# Editing a minibinder against a HicA family toxin

The target is an addiction module toxin of the HicA family, from Actinomycetes.

Target sequence: MVSDQPTRRVQKQLRDAGFSAERTSGSHTVWVNGSISITVPDGHRTISPGVYRNILKAIKEATE

Starting binder: MSEAERALVRAARKYGKYARFIYEMTKIAGKNGMFEAYVYLKTSLRKAGDKSPDAIADAILDDLLEYQFEIIELVRSGRFRRVARRILQ

Here is the predicted structure of the unmutated complex.
């Protein structure tokens, strides 16, 4: 899980984990599930490994 | 220094004249999250008359996003003051 990820796949992962895209400004969106929020650069075609690791952390927190 | 502290100082050096904006947005990230910090950054650059406020804000945010939770914790834990000095140096 250390390679670039297609943005559409990451967005699906967020939705499947119960996150909703709350607000978008330019190329960035805040995704929210309850009290957990994460800012995602989903205006880009891919999500970098470092950002993806953060997203997986938010998903894990929301589903555990 | 933590990875988040190093990332903030690195951004302040890389984006030199925007160091004050990086300082202010980081405080907002701790209070309101990284998305609001991004909105602040774009708004304040526009107000200051910057010619490429969205592009600069995107670049700064993209460099910092992988540390967004650590940056928020840094501010909320009260450890931001020493990093703030390094950002504004």
């Amino acid at each position: 899980m250390v390679s670039d990820q297609p943005t559409r796949r990451v967005q699906k992962q967020l939705r499947d984990a119960g996150f909703s895209a709350e607000r978008t400004s330019g190329s960035h969106t805040v995704w929210v599930n309850g009290s957990i929020s994460i800012t995602v650069p989903d205006g880009h075609r891919t999500i970098s490994p470092g950002v993806y690791r953060n997203i997986l952390k938010a998903i894990k927190e929301a589903t555990e | 220094m933590s990875e988040a502290e190093r990332a903030l100082v690195r951004a302040a050096r890389k984006y030199g004249k925007y160091a004050r904006f990086i300082y202010e947005m980081t405080k907002i990230a701790g209070k309101n999250g990284m998305f609001e910090a991004y909105v602040y950054l774009k708004t304040s650059l526009r107000k200051a008359g910057d010619k490429s406020p969205d592009a600069i804000a995107d670049a700064i945010l993209d460099d910092l996003l992988e540390y967004q939770f650590e940056i928020i914790e840094l501010v909320r834990s009260g450890r931001f003051r020493r990093v703030a000095r390094r950002i504004l140096q």

All structures and binding effects here are predictions, not measurements, and may be mistaken.

## Round 1

Binder V39 grazes target S25. What does V to L at position 39 do?

Result: The variant comes out ahead in the prediction and becomes the parent sequence. L39 brushes target R23 and S25, while binder E66 loses contact with target V51. Leucine's longer reach may help, though such light contacts explain little.

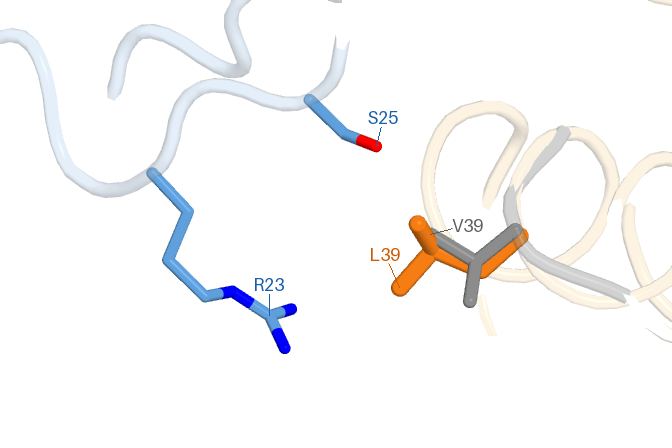
V to L at position 39, with the old side chain gray, the new one orange, and target R23 and S25 blue. These views use one predicted model apiece and draw its polar contacts as dashes; only those that persist from model to model count as bonds in the text.

## Round 2

Binder Y67, in a loop, has no lasting target contact. How does Y to H at position 67 fare?

Result: Predicted binding is about the same, so the parent sequence stays. H67 grazes target N54, and binder E66 regains target V51, but binder E70 loses a salt bridge to target K57. These shifts may cancel.

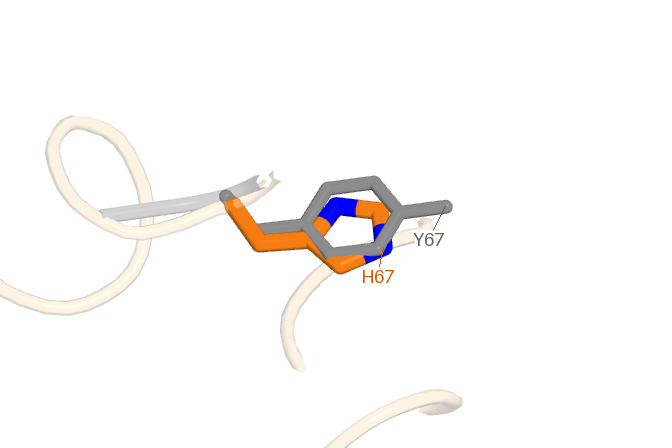
Y to H at position 67, with no target residue near enough to draw.

## Round 3

Binder S52 sits in a loop without steady target contact. Does S to D at position 52 matter?

Result: The prediction hardly moves, and the edit is dropped. The added negative charge finds no partner on the target.

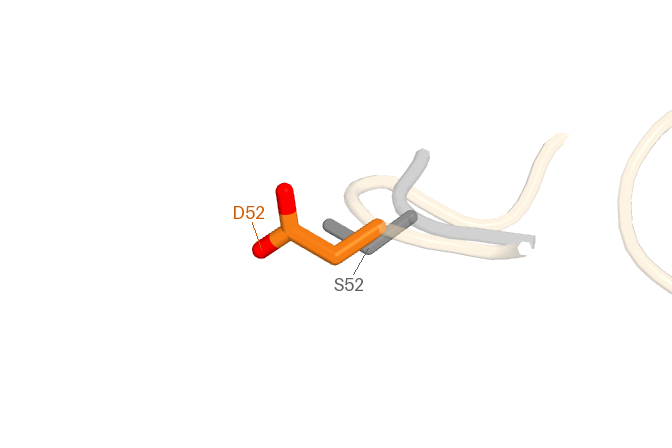
S to D at position 52, with no target residue within drawing range.

## Round 4

In binder helix 3, A37 makes no steady target contact, while Y38 rests against target S25 and H28, hydrogen bonding to H28 and the S25 backbone. What follows from A to G at position 37 with Y to L at position 38?

Result: The pair is predicted to stabilize the complex, and both edits enter the parent sequence. G37 stays off the target, and L38 keeps only the packing against H28. Binder L65 now also meets H28, while binder Q68 loses a hydrogen bond to target N54. Nonpolar packing around the histidine ring may outweigh the lost bonds, but neither edit is tested alone.

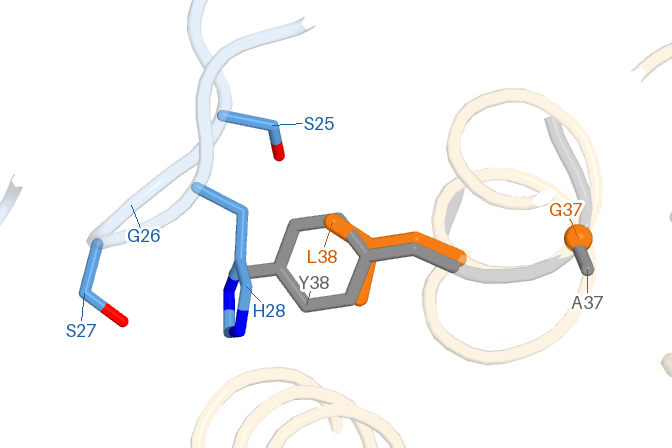
Y to L at position 38 and A to G at position 37, beside target S25 through H28.

## Round 5

Also in helix 3, binder M34 skims target T39, and binder K42 hydrogen bonds to target S25. What about M to L at position 34 with K to L at position 42?

Result: This variant is expected to be a weaker binder and is set aside. L34 still skims T39, but L42 only brushes S25. Leucine's side chain cannot hydrogen bond, which may cost more than binder D58 gains from new bonds to target S27.

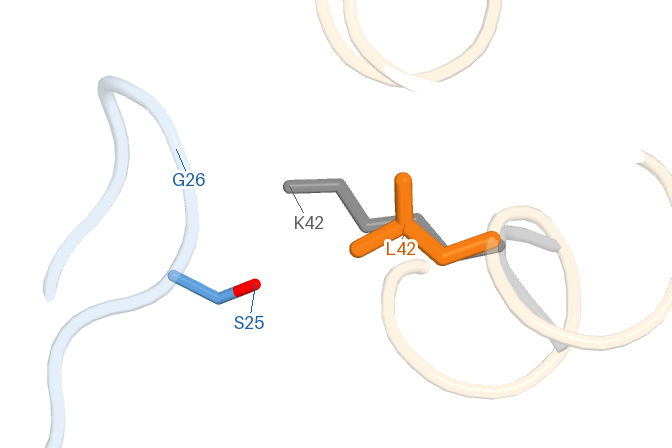
K to L at position 42, near target S25 and G26.

## Round 6

Binder L61, in helix 4, leans on target H28. Binder Q68, in helix 5, lies against target I38 and T39 and hydrogen bonds to the T39 backbone. What happens with L to Q at position 61 and Q to K at position 68?

Result: The variant falls far behind in the prediction and is discarded. No reliable bound arrangement emerges, so its contacts are unknown. Losing a nonpolar neighbor for H28, the amide that bonds to T39, or both could be responsible.

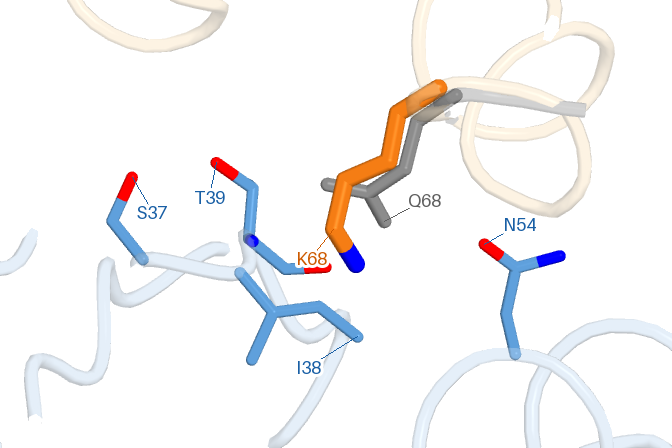
Q to K at position 68, overlaid on the parent's pose beside target S37, I38, T39 and N54.

## Round 7

In the current parent sequence, binder Y67 lightly touches target N54. What does Y to H at position 67 do in this setting?

Result: The two designs are roughly level in the prediction, and tyrosine stays. H67 keeps the same faint contact, while binder E66 loses a salt bridge to target R53 at no evident cost.

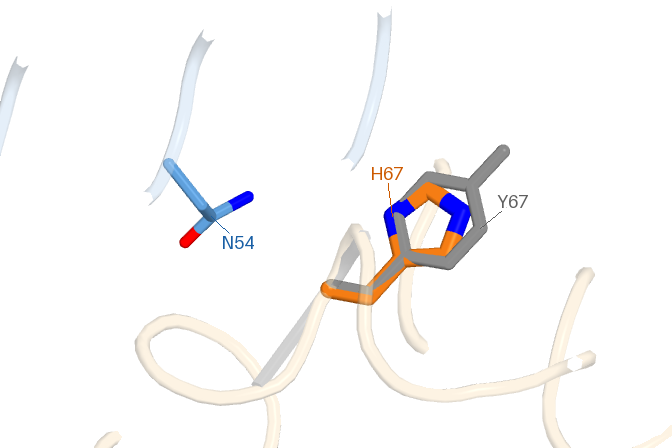
Y to H at position 67, next to target N54.

## Round 8

In binder helix 4, D58 touches and hydrogen bonds to target H28, while binder L65 nestles against target H28, T39 and P41. How do D to A at position 58 and L to Y at position 65 fare?

Result: They are predicted to destabilize the complex greatly, and neither is kept. The binder cannot be placed on the target with confidence. Alanine cannot supply aspartate's hydrogen bond, and tyrosine may be too bulky for leucine's space; either could matter.

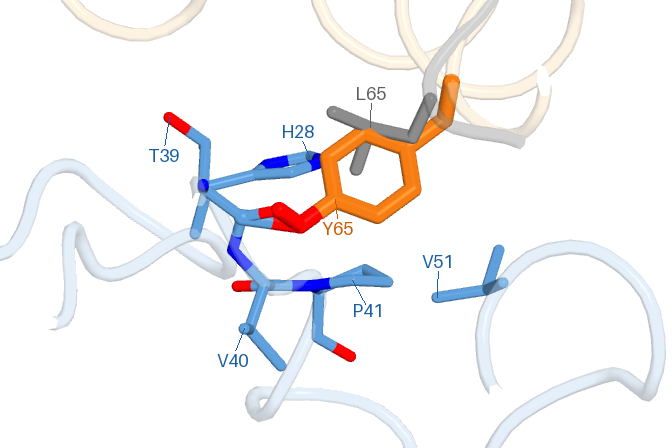
L to Y at position 65, among target H28, T39, V40, P41 and V51.

## Round 9

Binder loop residue E66 touches target G50, forms a salt bridge with target R53, and hydrogen bonds through its backbone to target N54. What comes of E to P at position 66?

Result: Expected binding is essentially unchanged, and the parent sequence stands. P66 keeps the G50 contact and backbone bond, adds target V51 and gives up the salt bridge, while binder L65 leaves target H28. The charge here seems dispensable.

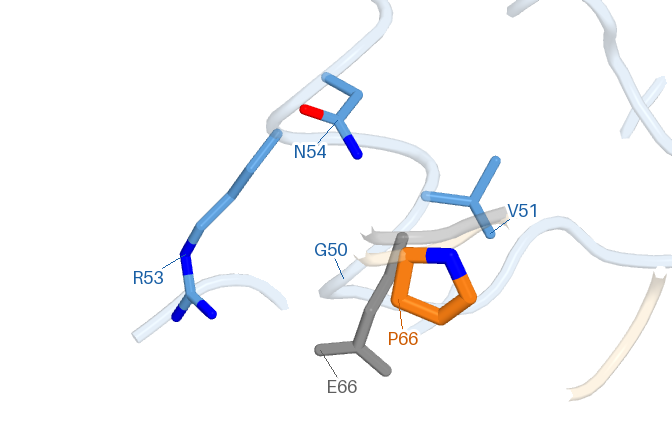
E to P at position 66, with target G50, V51, R53 and N54.

## Round 10

Binder K42 bonds to target S25, and binder F69, in helix 5, lies against target I38, N54 and A58. Where do K to Q at position 42 and F to Q at position 69 lead?

Result: The prediction is a near tie, so neither edit carries forward. Q42 preserves the S25 bond, and Q69 trades packing for a hydrogen bond to N54. Added contacts may compensate: binder L38 reaches target S25, and binder D58 reaches target G26 and S27.

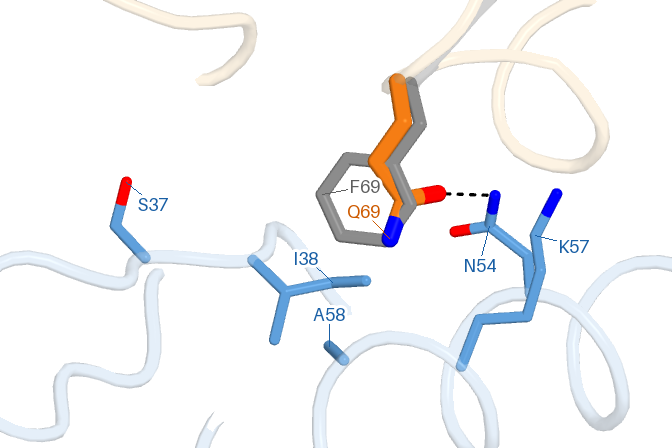
F to Q at position 69, facing target I38, N54, K57 and A58.

## Round 11

Binder E66 meets target G50, R53 and N54, and binder F69 covers target I38, N54 and A58. What is the effect of E to L at position 66 with F to R at position 69?

Result: The pair comes out behind in the prediction and is dropped. L66 retains G50 and the backbone bond to N54 but loses the R53 salt bridge. R69 keeps I38 and N54, loses A58 and forms a salt bridge with target E61. A charge may suit this partly nonpolar patch poorly, though the two edits cannot be separated.

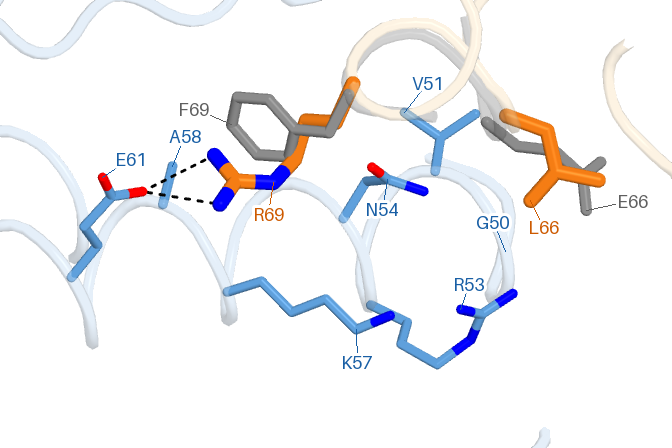
F to R at position 69 and E to L at position 66, with target residues including G50, R53, N54, A58 and E61.

## Round 12

Binder M34 grazes target T39, and binder F69 sits against target I38, N54 and A58. What do M to F at position 34 and F to L at position 69 bring?

Result: This design is expected to be a stronger binder and becomes the parent sequence. F34 only grazes T39. L69 keeps phenylalanine's partners, adds target K57 and bonds through its backbone to N54. Binder E70 also bonds to N54, while binder L65 and E66 lose target H28 and R53, respectively. A smaller nonpolar side chain may settle better against the target helix, although F34 could contribute too.

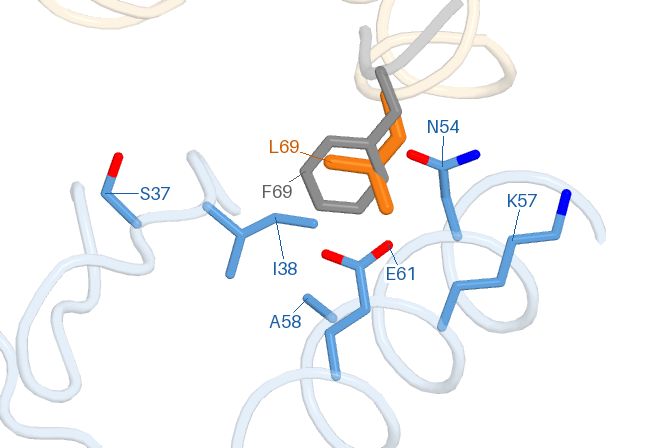
F to L at position 69, near target I38, N54, K57 and A58.

## Round 13

Binder K42 bonds to target S25, while binder E66 touches target G50 and bonds to target N54. How does the complex respond to K to G at position 42 with E to V at position 66?

Result: A large destabilization is predicted, so the parent sequence remains. G42 loses S25, whereas V66 keeps both contacts. Binder L69 loses target A58, and binder E70 its N54 bond. Glycine may also loosen helix 3, and branched valine may strain the loop.

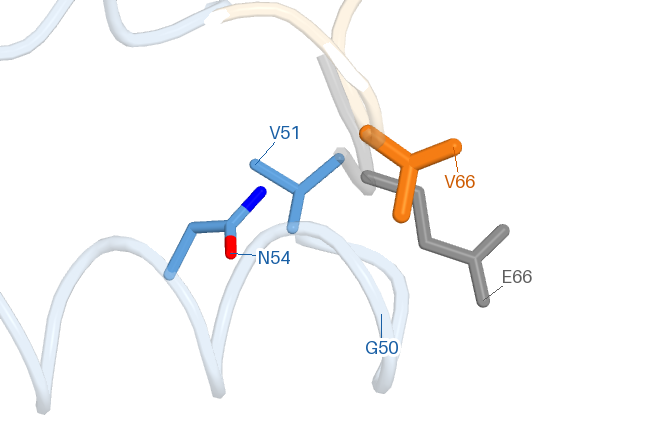
E to V at position 66, beside target G50, V51 and N54.

## Round 14

Binder L65 rests on target T39 and P41, and binder L69 on target I38, N54, K57 and A58. What if L to K at position 65 accompanies L to V at position 69?

Result: A much weaker binder is expected, and both leucines stay. K65 exchanges T39 for target V51, and V69 no longer reaches I38. Binder D58 and D62 lose hydrogen bonds to target H28 and H44, respectively, although binder E66 and Q68 gain contacts. Lysine's charge and valine's shorter reach may unseat the binder from the target strand.

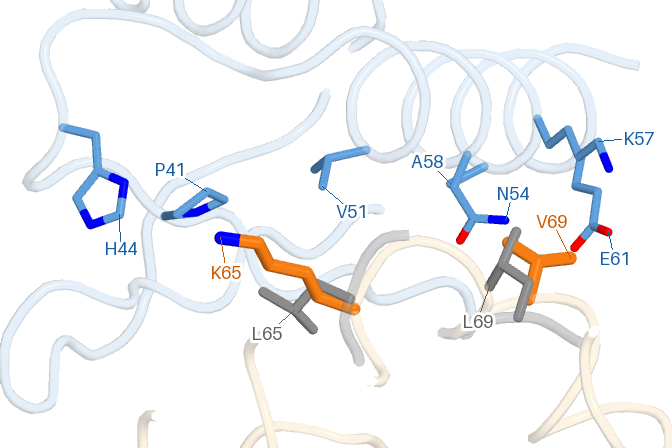
L to V at position 69 and L to K at position 65, with target residues including P41, H44, V51 and N54.

## Round 15

Binder D58 touches and hydrogen bonds to target H28, and binder E66 contacts target G50 and N54. What about D to L at position 58 with E to V at position 66?

Result: In the prediction this pair lands far behind, and it is not kept. L58 touches H28 without bonding, while V66 keeps its contacts and adds a backbone bond to target R53. Binder D62 loses its bond to target H44, and binder L69 loses target I38. The missing histidine bonds are a plausible cause, but valine may share the blame.

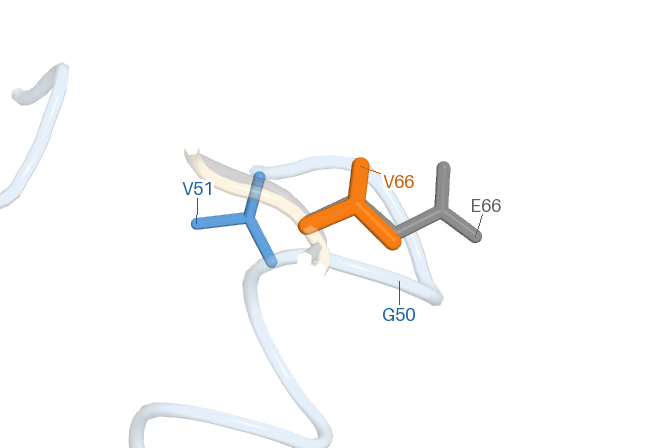
E to V at position 66, next to target G50 and V51.

## Round 16

Binder L88, in helix 6, makes no steady target contact. Does L to F at position 88 make a difference?

Result: Predicted binding holds about steady, and the parent sequence is retained. F88 also stays off the target, and binder L69 loses target A58 without a clear penalty.

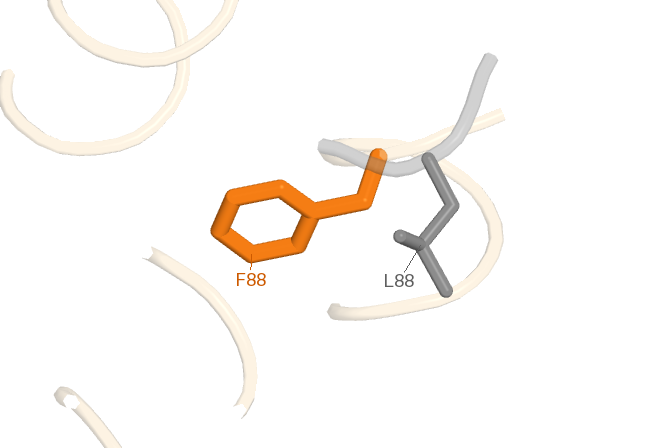
L to F at position 88, with no target residue close enough to show.

## What the predictions favor

The best design comes from round 12 and is far ahead of the start in the prediction. It carries F34, G37, L38, L39 and L69.

Final sequence: MSEAERALVRAARKYGKYARFIYEMTKIAGKNGFFEGLLYLKTSLRKAGDKSPDAIADAILDDLLEYQLEIIELVRSGRFRRVARRILQ

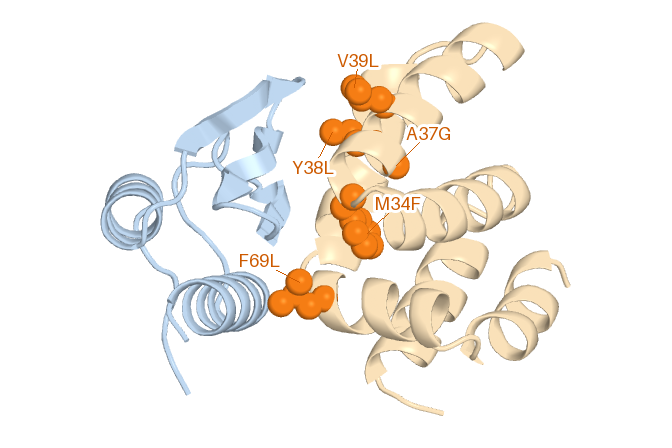
The final complex, with the target pale blue, the binder pale orange and side chains changed from the start as orange spheres.

The predictions favor surrounding target H28 with leucines at binder positions 38 and 61 and hydrogen-bonding aspartates at 58 and 62, the latter also reaching target H44. Binder F35, never edited, covers target R23 through S25 and V30. Binder position 42 appears to need a side chain that can bond to target S25, such as lysine or glutamine.

Along target I38, T39 and P41, the favored binder residues are nonpolar L65 and the amide-bearing Q68. Leucine at binder position 69 spans target I38 and the neighboring helix, where target N54 bonds to the backbone of binder positions 66 and 69, and target K57 pairs with binder E70.

The substitutions tried at binder positions 52, 67 and 88 change little, as does proline at 66. The predictions disfavor removing side-chain hydrogen bonds at 42 or 58, glutamine at 61, bulk or charge at 65, valine or leucine at 66, lysine at 68, and valine or arginine at 69. Each of these warnings comes from paired edits, so the individual causes remain inferences.